The target is the DNA repair protein RadC from Empedobacter.

Target sequence: MQNIIVSEFSTEYKLKAVKNESFELNKIVNNHNQSELILRSLYDGSIMIYESFFVLFLDNSLRVKGFLKVSQGGLTQTSVDVRVIFNAALNCLATGLIISHNHPSGKLEPSQADIRITQKIKEGCEILDINLIDHIIITEFDSYSFLENKIL

Starting nanobody, numbered sequentially along the chain: EVQLVESGGGLVQPGGSLRLSCAASGFNFSYYAMSWVRQAPGKGLEWVADIRASGRYTYYVDSVKGRFTISRDNAKKSLYLQMNSLRAEDTAVYYCARNAYGKPGSLEFDHRGQGTLVTVSS

The predicted pose of the binder on its target:
């Protein structure tokens, strides 16, 4: 007698966007200043220390549904896994994304890796009918918007 | 080579206005916060105003708040200072300066121009 029911209960793995309880979910993000304010709050004092990559998930009214910290420490194309991003986006039914990372050095110029990952995420968004709204680089005292600088 | 060229200085009576301009070249202007700094005769360098790289955030020394407006046009690679309600104590050489990733209000810049003289006198 053979029973193969293990996969129904023990092998299901899920990734979820986890809400930060101090994060206000009703905020509407319809300009760069509002985006930057929210994004800066996510870095929790680490802006000058190490690189992190965040995604804000938005609904059709540009309300923040949640966020995801995708990676920490040393950004490369392989350290930002788009499957994790889109799994979270689909699970919370996001229709818009804002992506963000920081430069501890204070330099605002995007790296080639930054540009390549942005394009990859944009392509995935187009396939899934999600709007990639912007990519915002955060430094200690400034920010850089891909959208405003016409490289999105 | 980074170049910053100021213009628009001159002689003006108290209560008057001037608009300073700074033409930037030799670097990607949109990547840098910019400042106006000034040096009064016989005095040290004083920070006046700062504008972040995007142009969205501005900062002023208290003595000029409400009278001066800093602005930038990243497409034209230009920085501006509109100075209204000028006072005798505003007399100085004004310099356009590129911020070296320091905080607003610091004198942490890596390049500045040759300056333009503003004289406020009856």
């Amino acid at each position: 007698m053979q029973n193969i029911i293990v996969s129904e209960f023990s092998t299901e793995y899920k990734l979820k966007a986890v809400k930060n309880e101090s994060f206000e979910l009703n905020k509407i993000v319809n300009n760069h200043n509002q985006s930057e304010l929210i994004l800066r709050s996510l870095y929790d004092g680490s802006i000058m220390i190490y690189e992190s990559f965040f995604v804000l998930f938005l609904d059709n009214s540009l309300r923040v549904k949640g966020f995801l910290k995708v990676s920490q420490g040393g950004l490369t194309q392989t350290s930002v896994d788009v499957r994790v991003i889109f799994n979270a986006a689909l699970n919370c039914l996001a229709t818009g994304l804002i992506i963000s990372h920081n430069h501890p050095s204070g330099k605002l110029e995007p790296s080639q890796a930054d540009i390549r990952i942005t394009q990859k995420i944009k392509e995935g968004c187009e396939i899934l009918d999600i709007n990639l709204i912007d990519h915002i680089i955060i430094t200690e005292f400034d920010s850089y918007s891909f959208l405003e600088n016409k490289i999105l | 080579e980074v170049q910053l060229v100021e213009s628009g200085g001159g002689l003006v009576q108290p209560g008057g206005s001037l608009r300073l301009s700074c033409a930037a070249s030799g670097f990607n202007f949109s990547y840098y916060a910019m400042s106006w700094v000034r040096q009064a005769p016989g005095k040290g360098l004083e920070w006046v105003a700062d504008i972040r790289a995007s142009g969205r955030y501005t900062y002023y020394v208290d003595s000029v708040k409400g009278r001066f407006t800093i602005s930038r046009d990243n497409a034209k690679k230009s920085l501006y200072l509109q100075m209204n309600s000028l006072r005798a104590e505003d007399t100085a050489v004004y310099y356009c300066a590129r911020n070296a990733y320091g905080k607003p209000g610091s004198l942490e810049f890596d390049h500045r121009g040759q300056g333009t003289l503003v004289t406020v006198s009856s």

Every structure and binding outcome described here comes from computation, not from experiment.

## Mutant 1: Ser30→His and Ser54→Asn

Making the replacements Ser30→His in the binder's CDR1 loop and Ser54→Asn in CDR2 leaves computed binding about the same. The two serines only graze the target, at Asn149 and Glu148 respectively. Their larger successors also brush target Tyr144 and Ser143 but form nothing firm, while binder Tyr57 loses its hydrogen bond to target Glu36. The starting design remains the running best.

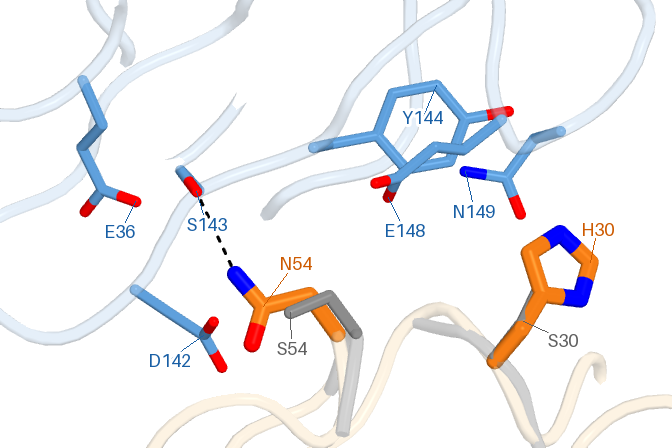
Ser30→His and Ser54→Asn, with old side chains in gray, new ones in orange, and target Glu36, Asp142, Ser143, Tyr144, Glu148 and Asn149 in blue. Dashes in these pictures mark polar contacts in a single prediction; the description keeps to bonds found in a majority of the models.

## Mutant 2: Arg56→Lys

Arg56→Lys, in CDR2, is predicted to weaken binding. The arginine lies against target His32 and forms a salt bridge with Glu148. Lysine instead pairs with target Glu36 and hydrogen-bonds to Asn33, against which binder Tyr57 no longer rests. Since the charge is unchanged, the loss may reflect shape: arginine's flat guanidinium group suits a histidine ring better than lysine's small amino group does. Arg56 stays.

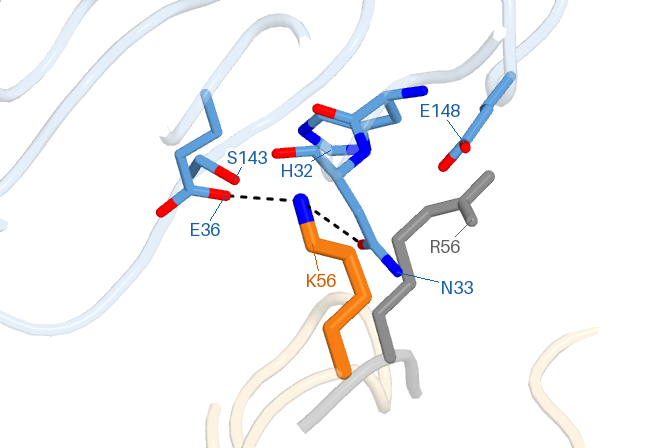
Arg56→Lys beside target His32, Asn33, Glu36, Ser143 and Glu148.

## Mutant 3: Tyr31→Asn and Arg56→Thr

With Tyr31→Asn in CDR1 and Arg56→Thr in CDR2, predicted affinity falls sharply. In the running best, Tyr31 nestles against target Glu109, Pro110 and Tyr144, and Arg56 reaches His32 and Glu148. The mutant cannot be placed reliably on the target, so its contacts are unknown. Both shorter side chains could fall short of their partners, but their effects cannot be separated, and neither is kept.

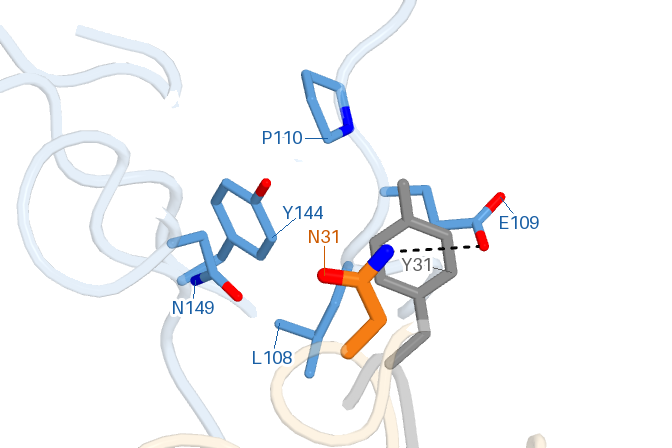
Tyr31→Asn with target Leu108, Glu109, Pro110, Tyr144 and Asn149.

## Mutant 4: Tyr57→Gln and Pro104→Phe

The mutant combining Tyr57→Gln in CDR2 with Pro104→Phe in CDR3 scores far below the running best and is set aside. Tyr57 rests against target Asn33 and Glu36 and hydrogen-bonds to both, while Pro104 lies on target Phe141. No dependable model of the new complex emerges. Proline restrains the backbone and fits well against aromatic rings, so losing it may disturb CDR3, although either replacement could be responsible.

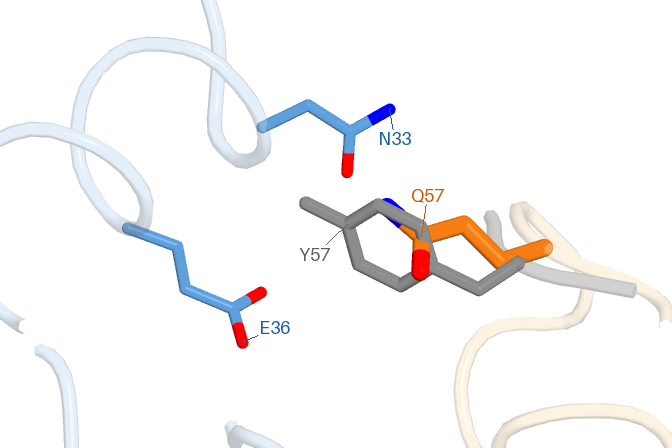
Tyr57→Gln next to target Asn33 and Glu36.

## Mutant 5: Tyr101→Asp

Computed binding goes down with Tyr101→Asp in CDR3. The tyrosine covers Gly106 and Lys107 in a target loop, whereas aspartate finds no lasting partner, even with that lysine nearby. Binder Ser30 gains a hydrogen bond to target Asn149, but binder Arg52 loses its bond to the backbone of target Phe141, and binder Tyr57 lets go of Asn33. The loop appears to prefer a broad ring to a short, charged side chain. Tyr101 is retained.

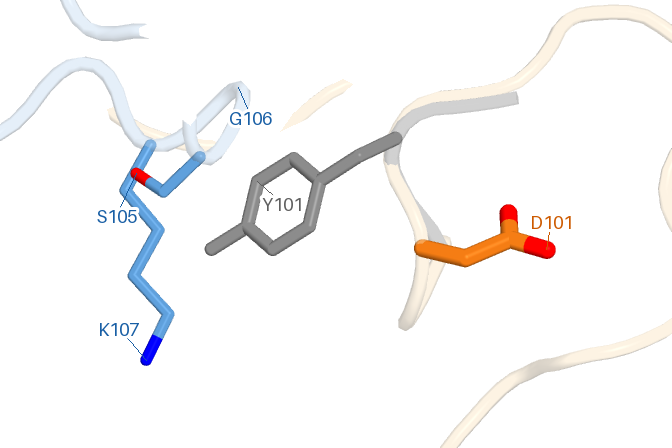
Tyr101→Asp near target Ser105, Gly106 and Lys107.

## Mutant 6: Ala33→Arg

The CDR1 replacement Ala33→Arg is predicted to weaken binding greatly. Alanine just reaches target Asp142, so arginine might seem to offer a salt bridge, yet the mutant has no trustworthy docked position. A likely reason is that there is too little room for a long side chain, whatever its charge. The alanine stays.

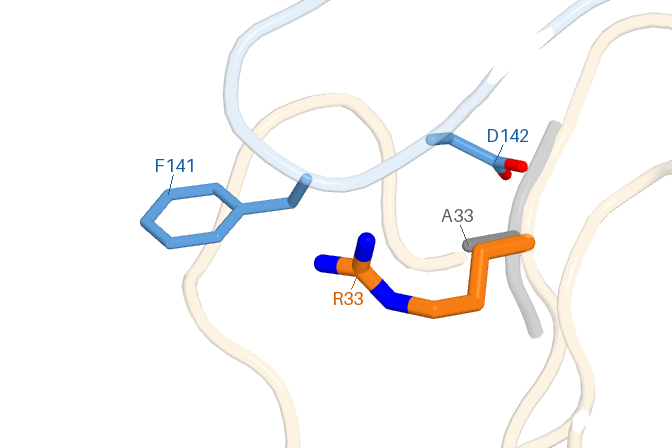
Ala33→Arg alongside target Phe141 and Asp142.

## Mutant 7: Tyr57→Ala

Tyr57→Ala scores about level with the running best, which is unchanged. Alanine gives up the tyrosine's packing and hydrogen bonds with target Asn33 and Glu36 and makes no stable contact of its own. Those interactions apparently add little, perhaps because water serves these polar groups equally well. This shifts suspicion in mutant 4 toward Pro104→Phe, though it does not clear glutamine at position 57.

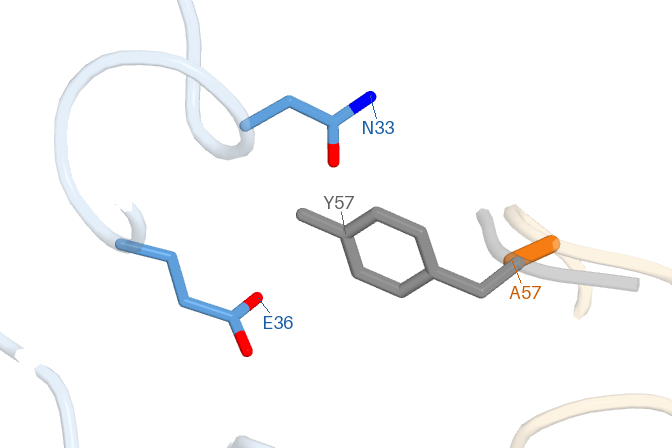
Tyr57→Ala with target Asn33 and Glu36.

## Mutant 8: Tyr31→Gly

Predicted affinity falls steeply with Tyr31→Gly. Glycine removes the ring that lies against target Glu109, Pro110 and Tyr144, and the complex can no longer be modelled with confidence. Unlike Tyr57, this tyrosine seems to anchor the interface, although glycine's flexibility may also unsettle CDR1. The running best keeps Tyr31.

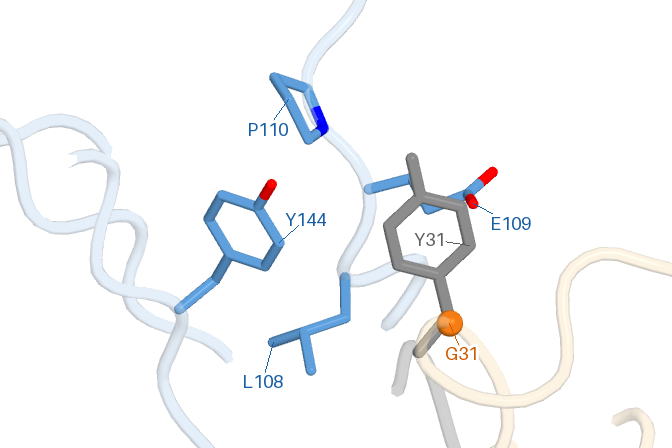
Tyr31→Gly beside target Leu108, Glu109, Pro110 and Tyr144.

## Mutant 9: Arg52→Tyr

Arg52→Tyr, in CDR2, sends computed binding far down and is not kept. Arginine lies along target Asp142 and donates a hydrogen bond to the backbone of Phe141. With tyrosine, the binder's placement is too uncertain to read contacts from. A rigid, neutral ring is probably a poor substitute for a flexible, positive side chain beside this aspartate.

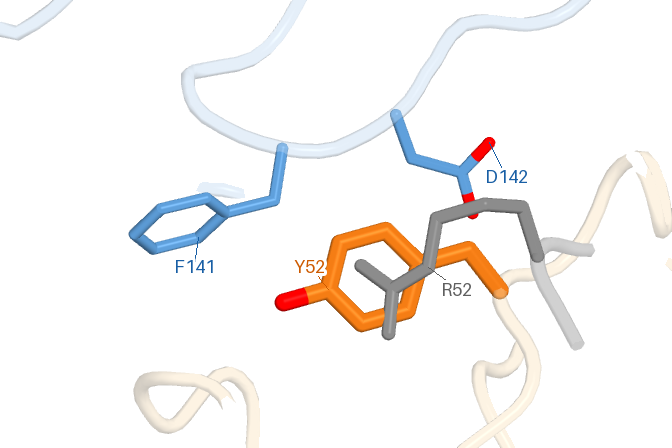
Arg52→Tyr near target Phe141 and Asp142.

## Mutant 10: Tyr57→Lys

Tyr57→Lys is predicted to strengthen binding. In place of the tyrosine's contacts with target Asn33 and Glu36, lysine forms a salt bridge with Glu36 on the target's helix. Alanine has shown that the ring is dispensable, so the gain plausibly comes from giving the glutamate an oppositely charged partner. A position that tolerates trimming can thus still be improved. This mutant becomes the running best.

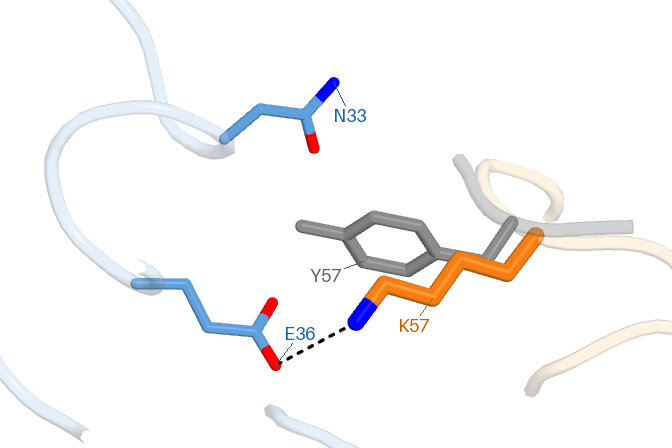
Tyr57→Lys next to target Asn33 and Glu36.

## Mutant 11: Ser54→Ala and Arg56→Tyr

When Ser54→Ala and Arg56→Tyr are added to the Lys57 design, predicted affinity rises. Ser54 only skims target Glu148, whereas Ala54 makes a backbone hydrogen bond to Asp142. Tyr56 gives up the arginine's packing and salt bridge with target Glu148, but it lies against His32 and Asn33 and hydrogen-bonds to Glu36 and Ser143. Binder Arg52 loses its bond to the backbone of target Phe141.

Tyrosine offers a flat face and a polar tip, which may suit this patch between helix and strand. The credit cannot be divided between the replacements, and both pass into the new running best.

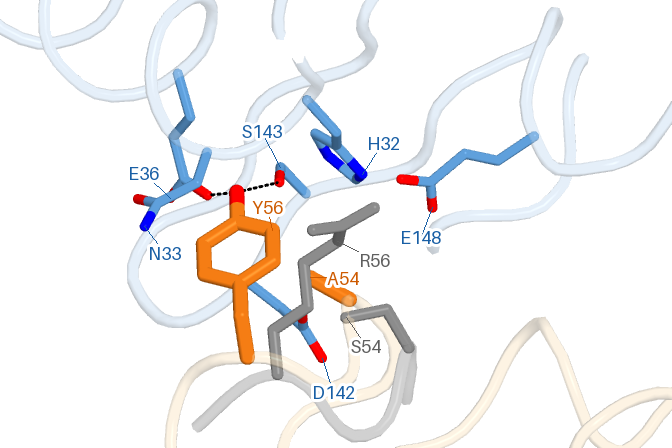
Ser54→Ala and Arg56→Tyr among target His32, Asn33, Glu36, Asp142, Ser143 and Glu148.

## Mutant 12: Arg52→Trp and Lys103→Ile

Pairing Arg52→Trp with the CDR3 replacement Lys103→Ile gives a mutant that scores far below the running best. Beforehand, Arg52 rests on target Asp142 and Lys103 on Phe141; afterward, no convincing arrangement of the two proteins is found. The result echoes the aromatic replacement at position 52 in mutant 9, but the branched isoleucine may also contribute. Neither is carried forward.

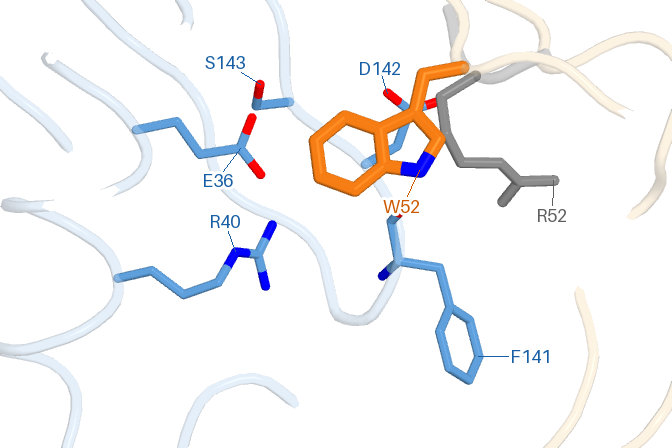
Arg52→Trp, with the mutant laid onto the earlier design's pose, near target Glu36, Arg40, Phe141, Asp142 and Ser143.

## Mutant 13: Ser30→Leu and Arg52→Lys

With Ser30→Leu and Arg52→Lys, computed binding goes down sharply. In the running best, Ser30 hydrogen-bonds to target Asn149, which the nonpolar leucine merely brushes. Lys52 still lies against target Asp142, but binder Tyr101 comes away from Gly106 and Lys107. That loss in another loop suggests a wider shift in how the binder sits, though it cannot be assigned to either replacement. Both are dropped.

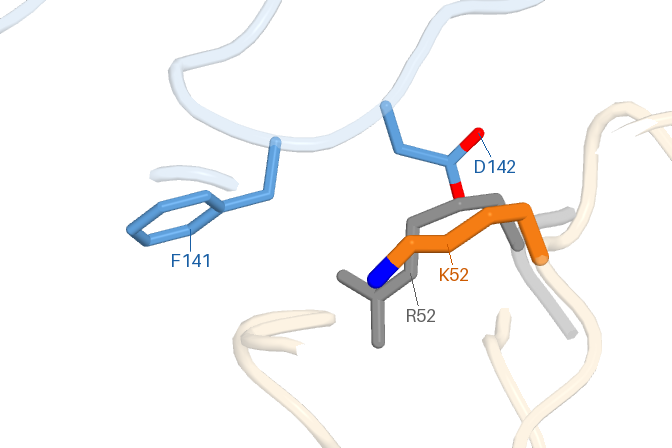
Arg52→Lys with target Phe141 and Asp142.

## Mutant 14: Lys57→Val

Predicted affinity falls with Lys57→Val. Lysine pairs with target Glu36 while sitting near the like charge of Arg40, and valine holds on to neither. Binder Ala54 also loses its backbone bond to target Asp142, although Arg52 regains its bond to the Phe141 backbone. The salt bridge seems to be worth more than any repulsion costs, and Lys57 stays.

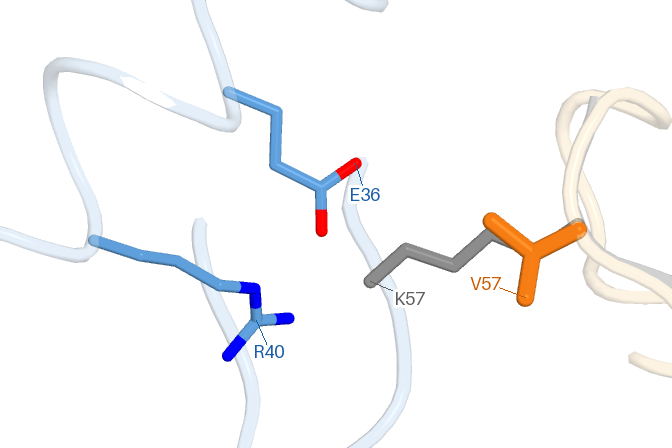
Lys57→Val beside target Glu36 and Arg40.

## Mutant 15: Tyr56→Lys

Tyr56→Lys is predicted to weaken binding severely. The packing against target His32 and Asn33 and the hydrogen bonds to Glu36 and Ser143 give way to glancing contact with Asn33 and Glu148. Once again, binder Ala54 loses its bond to target Asp142 as Arg52 recovers its bond to Phe141. Lysine has now fared worse here than both arginine and tyrosine, supporting the inference that a flat group matters more than positive charge. Tyr56 is retained.

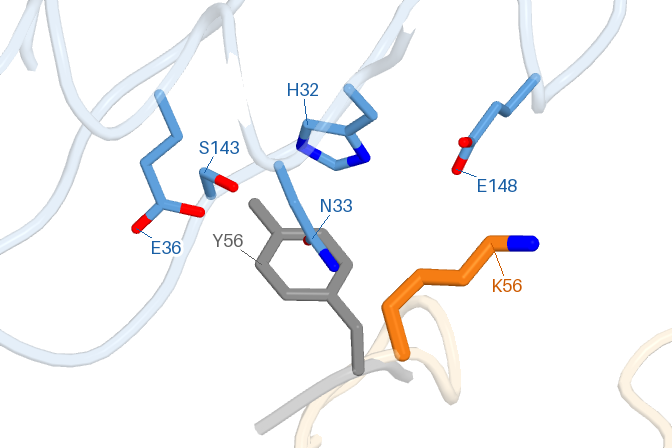
Tyr56→Lys with target His32, Asn33, Glu36, Ser143 and Glu148.

## Mutant 16: Phe29→Leu

With Phe29→Leu in CDR1, computed binding goes up. Neither side chain makes sustained contact with the target, so the contacts do not explain the gain. This residue usually points into the nanobody's core, and leucine might adjust the loop that carries Tyr31, but that is conjecture. The mutant becomes the running best.

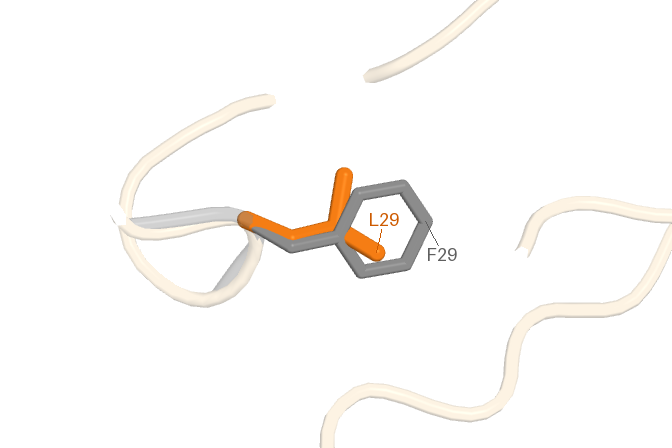
Phe29→Leu, with no target residue close enough to be drawn.

## The resulting design

The best design overall carries Phe29→Leu, Ser54→Ala, Arg56→Tyr and Tyr57→Lys. It scores far above the starting nanobody, and its interface is predicted with confidence.

Final sequence: EVQLVESGGGLVQPGGSLRLSCAASGFNLSYYAMSWVRQAPGKGLEWVADIRAAGYKTYYVDSVKGRFTISRDNAKKSLYLQMNSLRAEDTAVYYCARNAYGKPGSLEFDHRGQGTLVTVSS

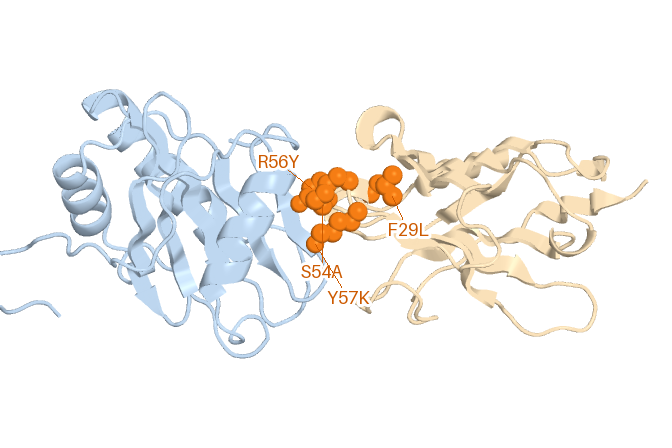
The whole final complex, with the target in pale blue, the binder in pale orange, and side chains that differ from the start as orange spheres.

## What RadC wants from a binder

The predictions favor aromatic rings at binder positions 31 and 101: Tyr31 against target Glu109, Pro110 and Tyr144, and Tyr101 against Gly106 and Lys107. At target Asp142, they favor binder Arg52, together with backbone hydrogen bonds from the small Ala53 and Ala54. Binder Lys103 and Pro104 cover target Phe141, though neither is tested alone. Facing the target's helix, the preferred residues are a flat, hydrogen-bonding tyrosine at 56, against His32, Asn33 and Glu36, and a positive lysine at 57 to pair with Glu36. Away from the contacts, leucine is favored over phenylalanine at binder position 29.

The same predictions argue against stripping the ring from binder position 31 or 101, crowding position 33 with arginine, placing lysine at 56, or giving up the charge at 57. Arg52 is best left in place, since every mutant that alters it scores far lower, although only the tyrosine replacement isolates that effect.